Mutations in a minibinder against a Tuwongella immobilis protein

The target was a bacterial bifunctional deaminase-reductase C-terminal domain-containing protein from Tuwongella immobilis.

Target sequence: MNVREVLSGANRLTGTVQSVQGVLMANNQRPFLGDSLDDWVAGQCIYLRHDGLLDLLLETLLPYVIGGGRTLFLYPAVAIGRIEWDHANGDCSISDIRSITVDVHGEQFILNLASPHSSFES

Starting binder sequence: QLPKYTVEELVKEIIKYLRKSFEPNKKYVYGEIIFRDEDGKEKRVPFLFPKEDGELDLDEEEFKSSVRNKHRQFSGYVEITTDYGKLLFELIN

Every effect reported here rests on a computed assessment of a predicted interface, so neither structures nor outcomes were measured.

The first variant of the binder had alanine in place of Val45, valine in place of Leu48 and tyrosine in place of Phe49, and gave a predicted loss. Originally, these second-strand residues lay against the target's Tyr64 to Ile66, Trp40, and Gly68 and Gly69, respectively. The variant could not be placed reliably, leaving the cause unknown, and the starting design remained the incumbent, or best so far.

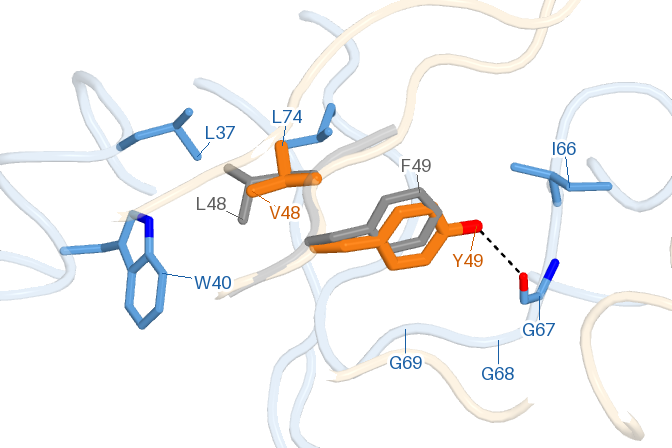
Valine in place of Leu48 and tyrosine in place of Phe49 near target Trp40, Gly68 and Gly69, with old side chains gray, new ones orange and target residues blue. The close-ups each come from a single predicted structure, whose polar contacts are dashed; a bond that most other predictions lack is treated as absent in the text.

Glutamate in place of Tyr30, alanine in place of Pro46 and valine in place of Leu91 were together disfavored by the calculation. Tyr30, on the first strand, had touched target Leu37, and Pro46 target Leu74 and Tyr75, while the loop residue Leu91 had no consistent partner. The new contacts were too uncertain to interpret.

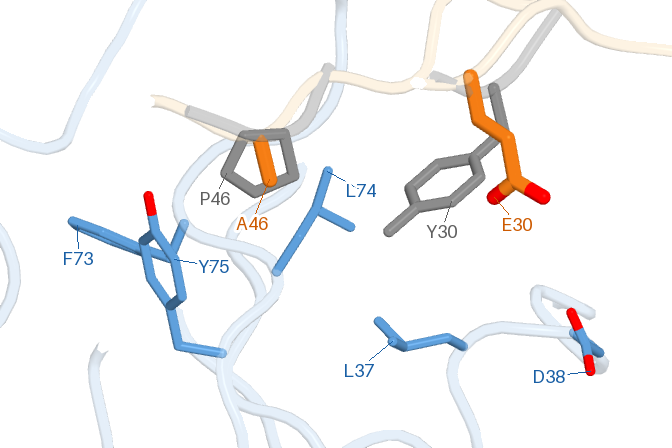
Alanine in place of Pro46 and glutamate in place of Tyr30, with target Leu37, Leu74 and Tyr75.

Leucine in place of Phe47 with proline in place of Asp57 was expected to reduce affinity. Phe47 had only grazed the target, but Asp57, in a loop, had formed a salt bridge with target Arg70. Losing that charge may have mattered, although no dependable structure emerged.

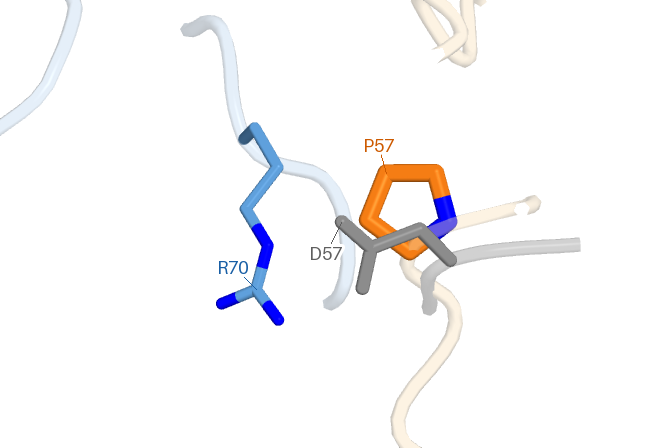
Proline in place of Asp57 near target Arg70, overlaid on the incumbent's pose.

Glutamine in place of Tyr28, glutamate in place of Lys43 and threonine in place of Phe47 were predicted to destabilize the complex. Tyr28 had hydrogen-bonded to target Asp38 and rested against target Trp40, and Lys43 had met target Tyr64. Removing two aromatic rings could have weakened packing, but the new arrangement was unresolved.

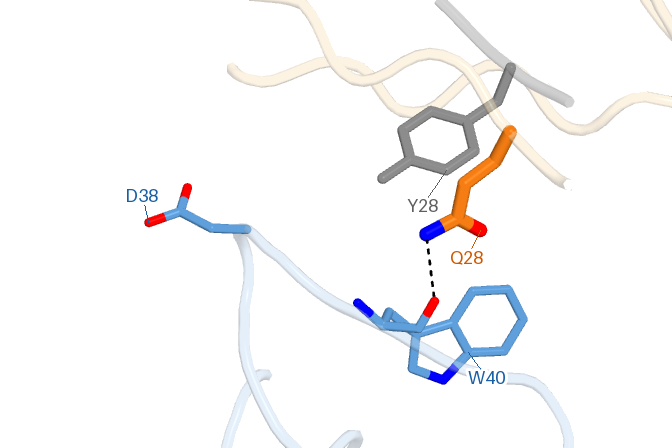
Glutamine in place of Tyr28, with target Asp38 and Trp40.

Glutamate in place of Pro50 and serine in place of His71 produced a large predicted gain, and this variant became the incumbent. Pro50 had leaned on target Trp40 and Arg70; Glu50 formed a salt bridge with that arginine and a hydrogen bond to target Asn27. Binder Tyr28 and Ile33 also reached target Val41 and Ile66, respectively. Position 71, on the second helix, made no lasting contact in either form, so charge pairing seemed the likelier explanation, though neither mutation was tested alone.

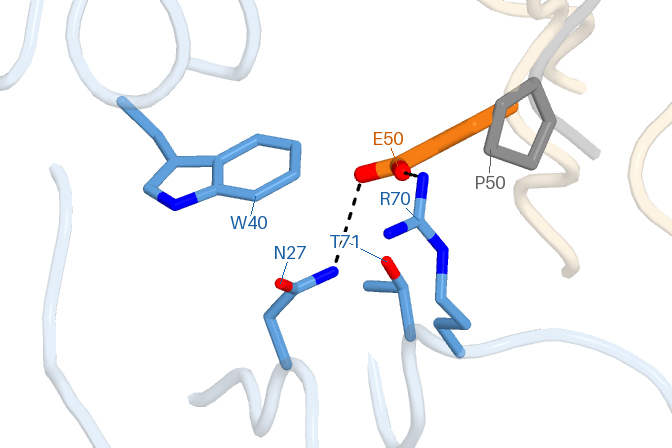
Glutamate in place of Pro50, with target Asn27, Trp40 and Arg70.

Alanine in place of Val45 with histidine in place of Lys70 left the prediction essentially unchanged, and the incumbent stood. Of valine's contacts with target Tyr64 to Ile66, the smaller alanine kept only Ile66. His70 hydrogen-bonded to the target backbone at Pro63, where lysine had used Val65, and binder Phe47 settled against target Ile66, perhaps balancing the losses.

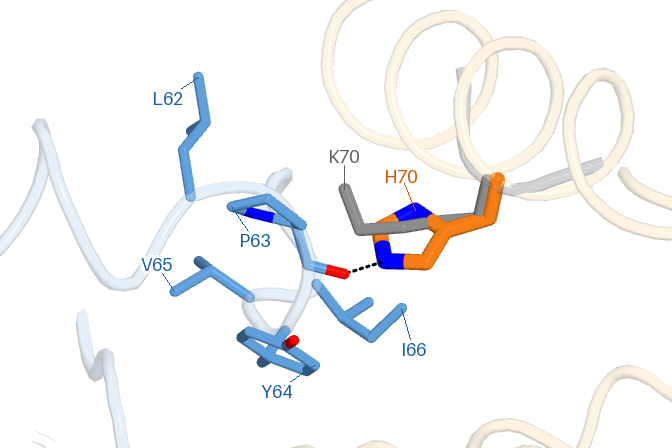
Histidine in place of Lys70, with target Leu62 to Ile66.

Proline in place of Phe35 and histidine in place of Val67 were strongly disfavored by the calculation. Phe35 had contacted target Ile66, whereas Val67 had no regular target partner. Proline lacks the amide hydrogen used in strand pairing and may have disturbed the first strand, but there was no trustworthy model to confirm this.

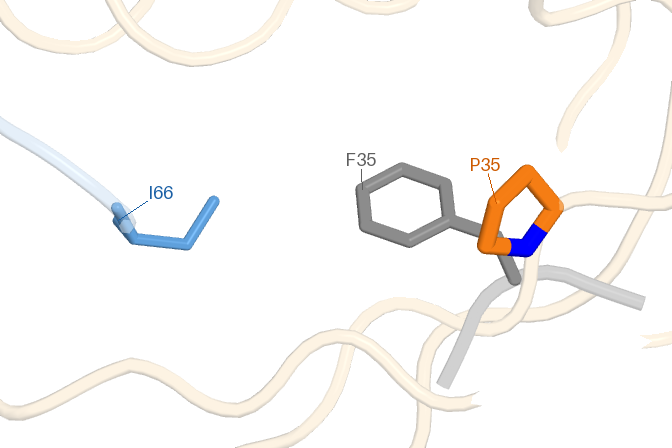
Proline in place of Phe35 near target Ile66, overlaid on the incumbent's pose.

Valine in place of Ile33, phenylalanine in place of Leu48 and asparagine in place of Glu62 brought a large predicted loss. Ile33 had met target Ile66, Leu48 had nestled among target Leu37, Thr71 and Leu74, and Glu62 had hydrogen-bonded to the backbone of target Gly68. With the variant's placement uncertain, the loss could not be traced to any one site.

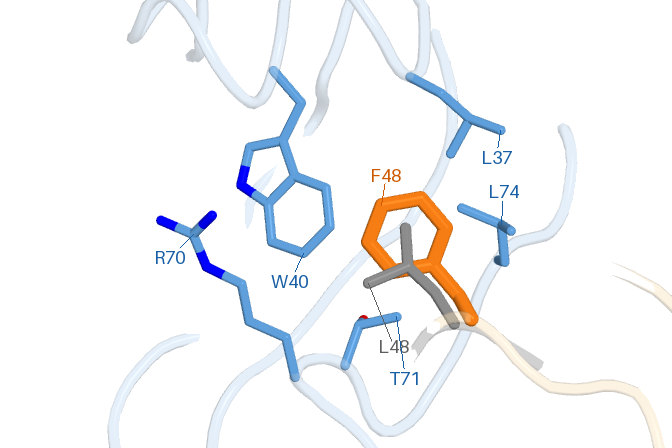
Phenylalanine in place of Leu48, with target Leu37, Thr71 and Leu74.

Glutamate in place of Tyr30, serine in place of Pro46 and histidine in place of Lys70 were predicted to stabilize the complex, and all were carried forward. Where proline had simply rested on target Leu74 and Tyr75, Ser46 paired its backbone with those of target Tyr64 and Ile66, touched Phe73 and hydrogen-bonded to Tyr75. His70 bonded to the target backbone at Pro63 as well as Val65, while Glu30 kept target Leu37 but lost Leu74. Freeing a backbone amide at position 46 plausibly helped, although the earlier variant containing alanine there showed that this did not guarantee a gain.

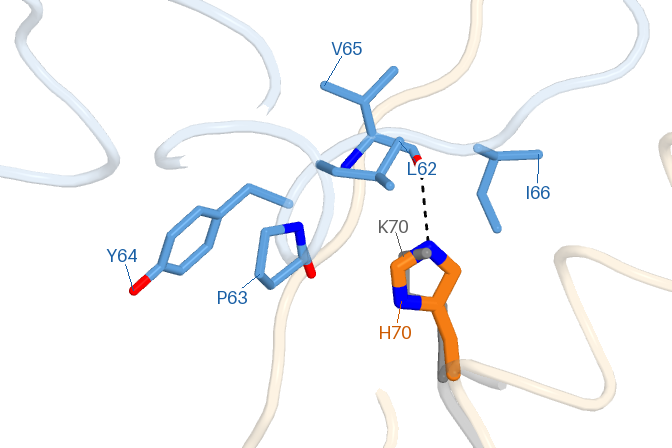
Histidine in place of Lys70, with target Pro63, Val65 and Ile66.

Alanine in place of both Glu30 and Val45 was expected to enhance affinity, giving a new incumbent. Ala30 largely withdrew from target Leu37, while Ala45 added target Val65 to valine's contacts with Tyr64 and Ile66. Binder Lys26 gained a salt bridge with target Asp38, and Ser46 a hydrogen bond to the backbone of target Phe73. Ala45 had appeared in losing and neutral variants containing Pro46, so it may have needed the new backbone pairing, or the benefit may have come from removing a charge beside the target's leucine.

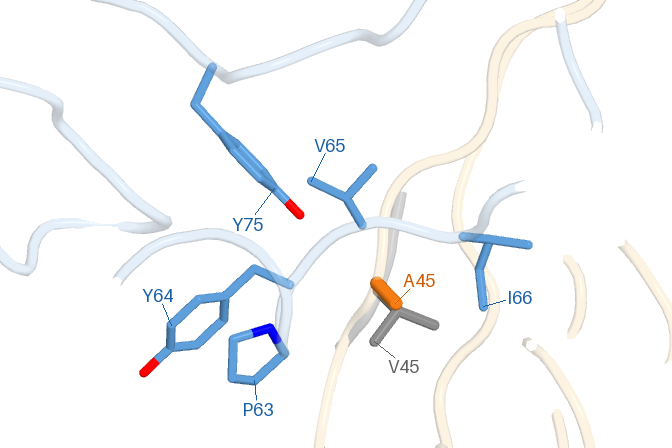
Alanine in place of Val45, with target Tyr64, Val65 and Ile66.

Tyrosine in place of Glu50 and alanine in place of Ser66 gave a predicted loss and were not kept. Tyr50 lay against target Trp40 and Arg70 but could not supply the salt bridge, and Ala66 lacked the hydroxyl that had bonded to the backbone of target Gly67. Either missing polar interaction could have been responsible.

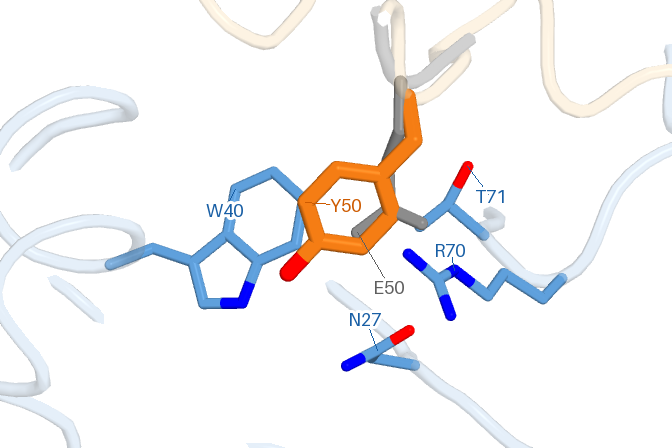
Tyrosine in place of Glu50, with target Trp40 and Arg70.

Isoleucine in place of Arg44 with valine in place of Leu48 was expected to reduce affinity greatly. Position 44 still touched target His105, but Val48 retained only target Leu37 and Thr71, losing Trp40 and Phe73. Valine was probably too short to span this hydrophobic patch, although the change at position 44 may have contributed.

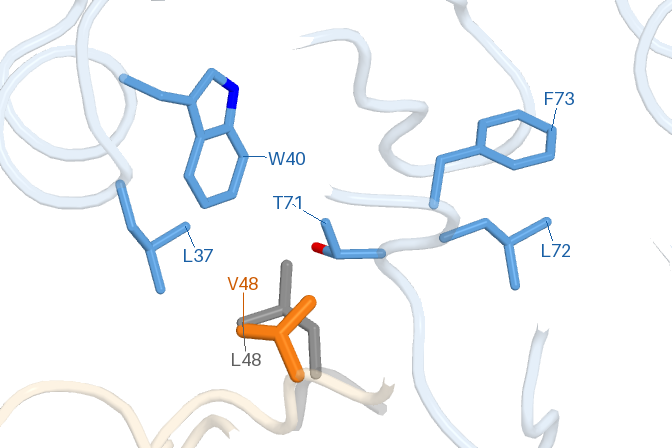
Valine in place of Leu48, with target Leu37, Trp40, Thr71 and Phe73.

With leucine in place of Lys43, aspartate in place of Ser46 and methionine in place of Phe49, the complex was predicted to be greatly destabilized. Asp46 preserved the backbone pairing and bonded to target Tyr75 and His105, but lost serine's contacts with target Phe73. Leu43 gained target Tyr64, and Met49 lost target Gly69. A carboxylate cannot donate hydrogen bonds to backbone carbonyls as a hydroxyl can, which may explain part of the result.

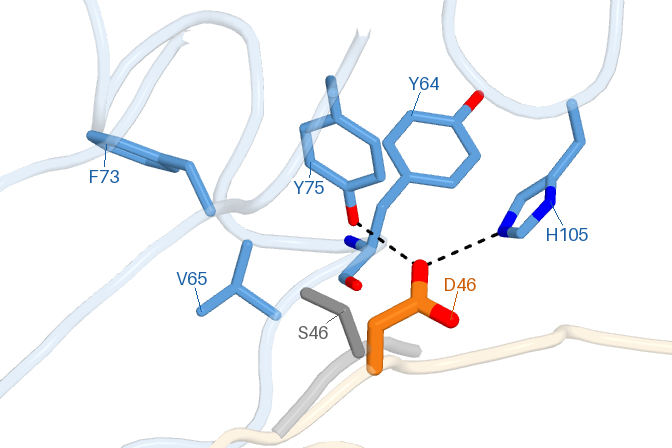
Aspartate in place of Ser46, with target Tyr64, Phe73, Tyr75 and His105.

Asparagine in place of Lys43 and aspartate in place of Glu62 made little computed difference, so the incumbent was retained. Asn43 hydrogen-bonded to the backbone of target Pro63, which lysine had only brushed, while the shorter Asp62 lost the bond to target Gly68. These effects may have cancelled.

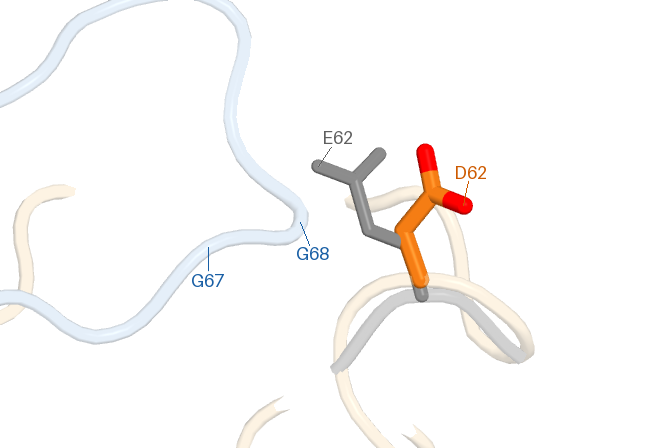
Aspartate in place of Glu62, with target Gly67 and Gly68.

Glutamate in place of Ser46, tryptophan in place of Leu48 and leucine in place of Phe49 were heavily disfavored by the calculation. Glu46, like aspartate, kept the backbone pairing but lost target Phe73. Trp48 held target Trp40 and gained Leu74 at the expense of Leu37, Thr71 and Phe73, while Leu49 scarcely reached target Gly68 and Gly69. The larger residues at positions 46 and 48 apparently fitted less well.

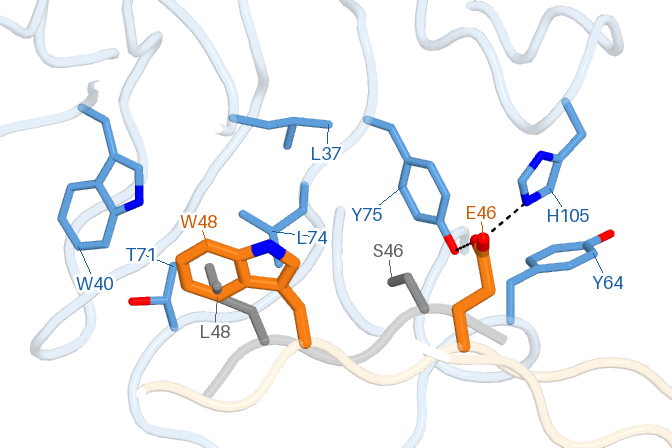
Glutamate in place of Ser46 and tryptophan in place of Leu48, with target Trp40, Leu74, Tyr75 and His105.

Tryptophan in place of each of Tyr28, Ala45 and Ser46 led to a large predicted loss. Trp28 gave up target Leu37, Trp40 and the hydrogen bond to Asp38. Trp45 kept alanine's contacts and added a bond to the backbone of target Pro63, but Trp46 lay on target Leu74, Tyr75 and His105 without pairing with Tyr64 and Ile66. The added bulk may have held the backbones apart.

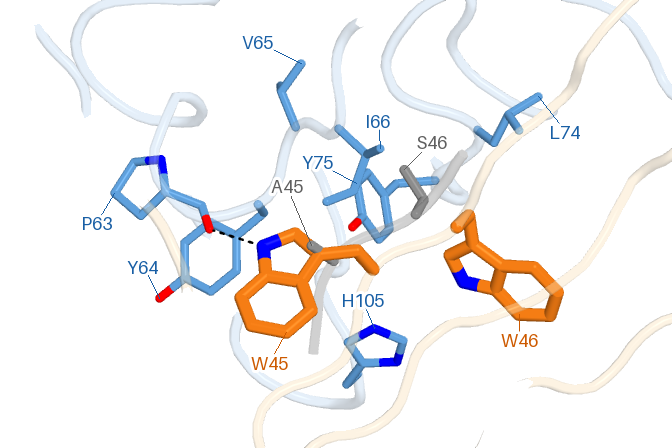
Tryptophan in place of Ser46 and Ala45, with target Pro63 to Ile66, Tyr75 and His105.

The best design was therefore the incumbent carrying Ala30, Ala45, Ser46, Glu50, His70 and Ser71. It represented a large predicted gain over the start, and its interface was modelled with confidence.

Final binder sequence: QLPKYTVEELVKEIIKYLRKSFEPNKKYVAGEIIFRDEDGKEKRASFLFEKEDGELDLDEEEFKSSVRNHSRQFSGYVEITTDYGKLLFELIN

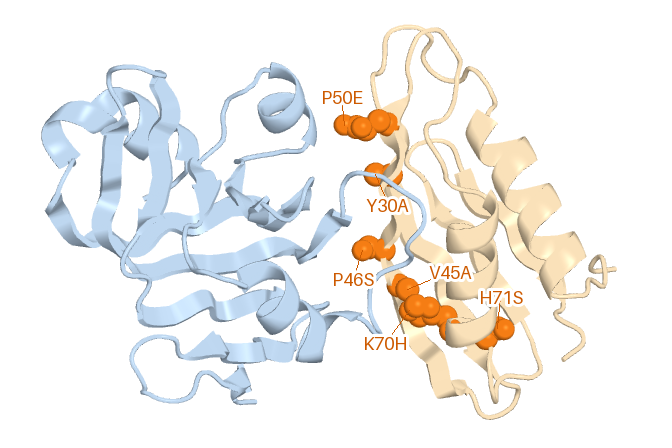
The final complex, with the target pale blue, the binder pale orange and side chains that differ from the start as orange spheres.

Although mutations were always tested in groups, the predictions favored a second strand that paired with the target backbone at Tyr64 and Ile66, with a small alanine at binder position 45 and a serine hydroxyl at 46. They favored leucine at 48 for the patch formed by target Leu37, Trp40, Thr71 and Phe73, tyrosine at 28 beside target Asp38, and acidic residues at 50 and 57 facing target Arg70. Along the target's loop, the preferred design placed its hydrophobic Ile33, Phe47 and Phe63 around target Ile66, and offered hydrogen bonds to the backbone from its helical Glu62, Ser66 and His70. The calculation disfavored variants with acidic or bulky residues at 46, shorter or aromatic residues at 48, proline at 35, or a lost salt bridge to target Arg70.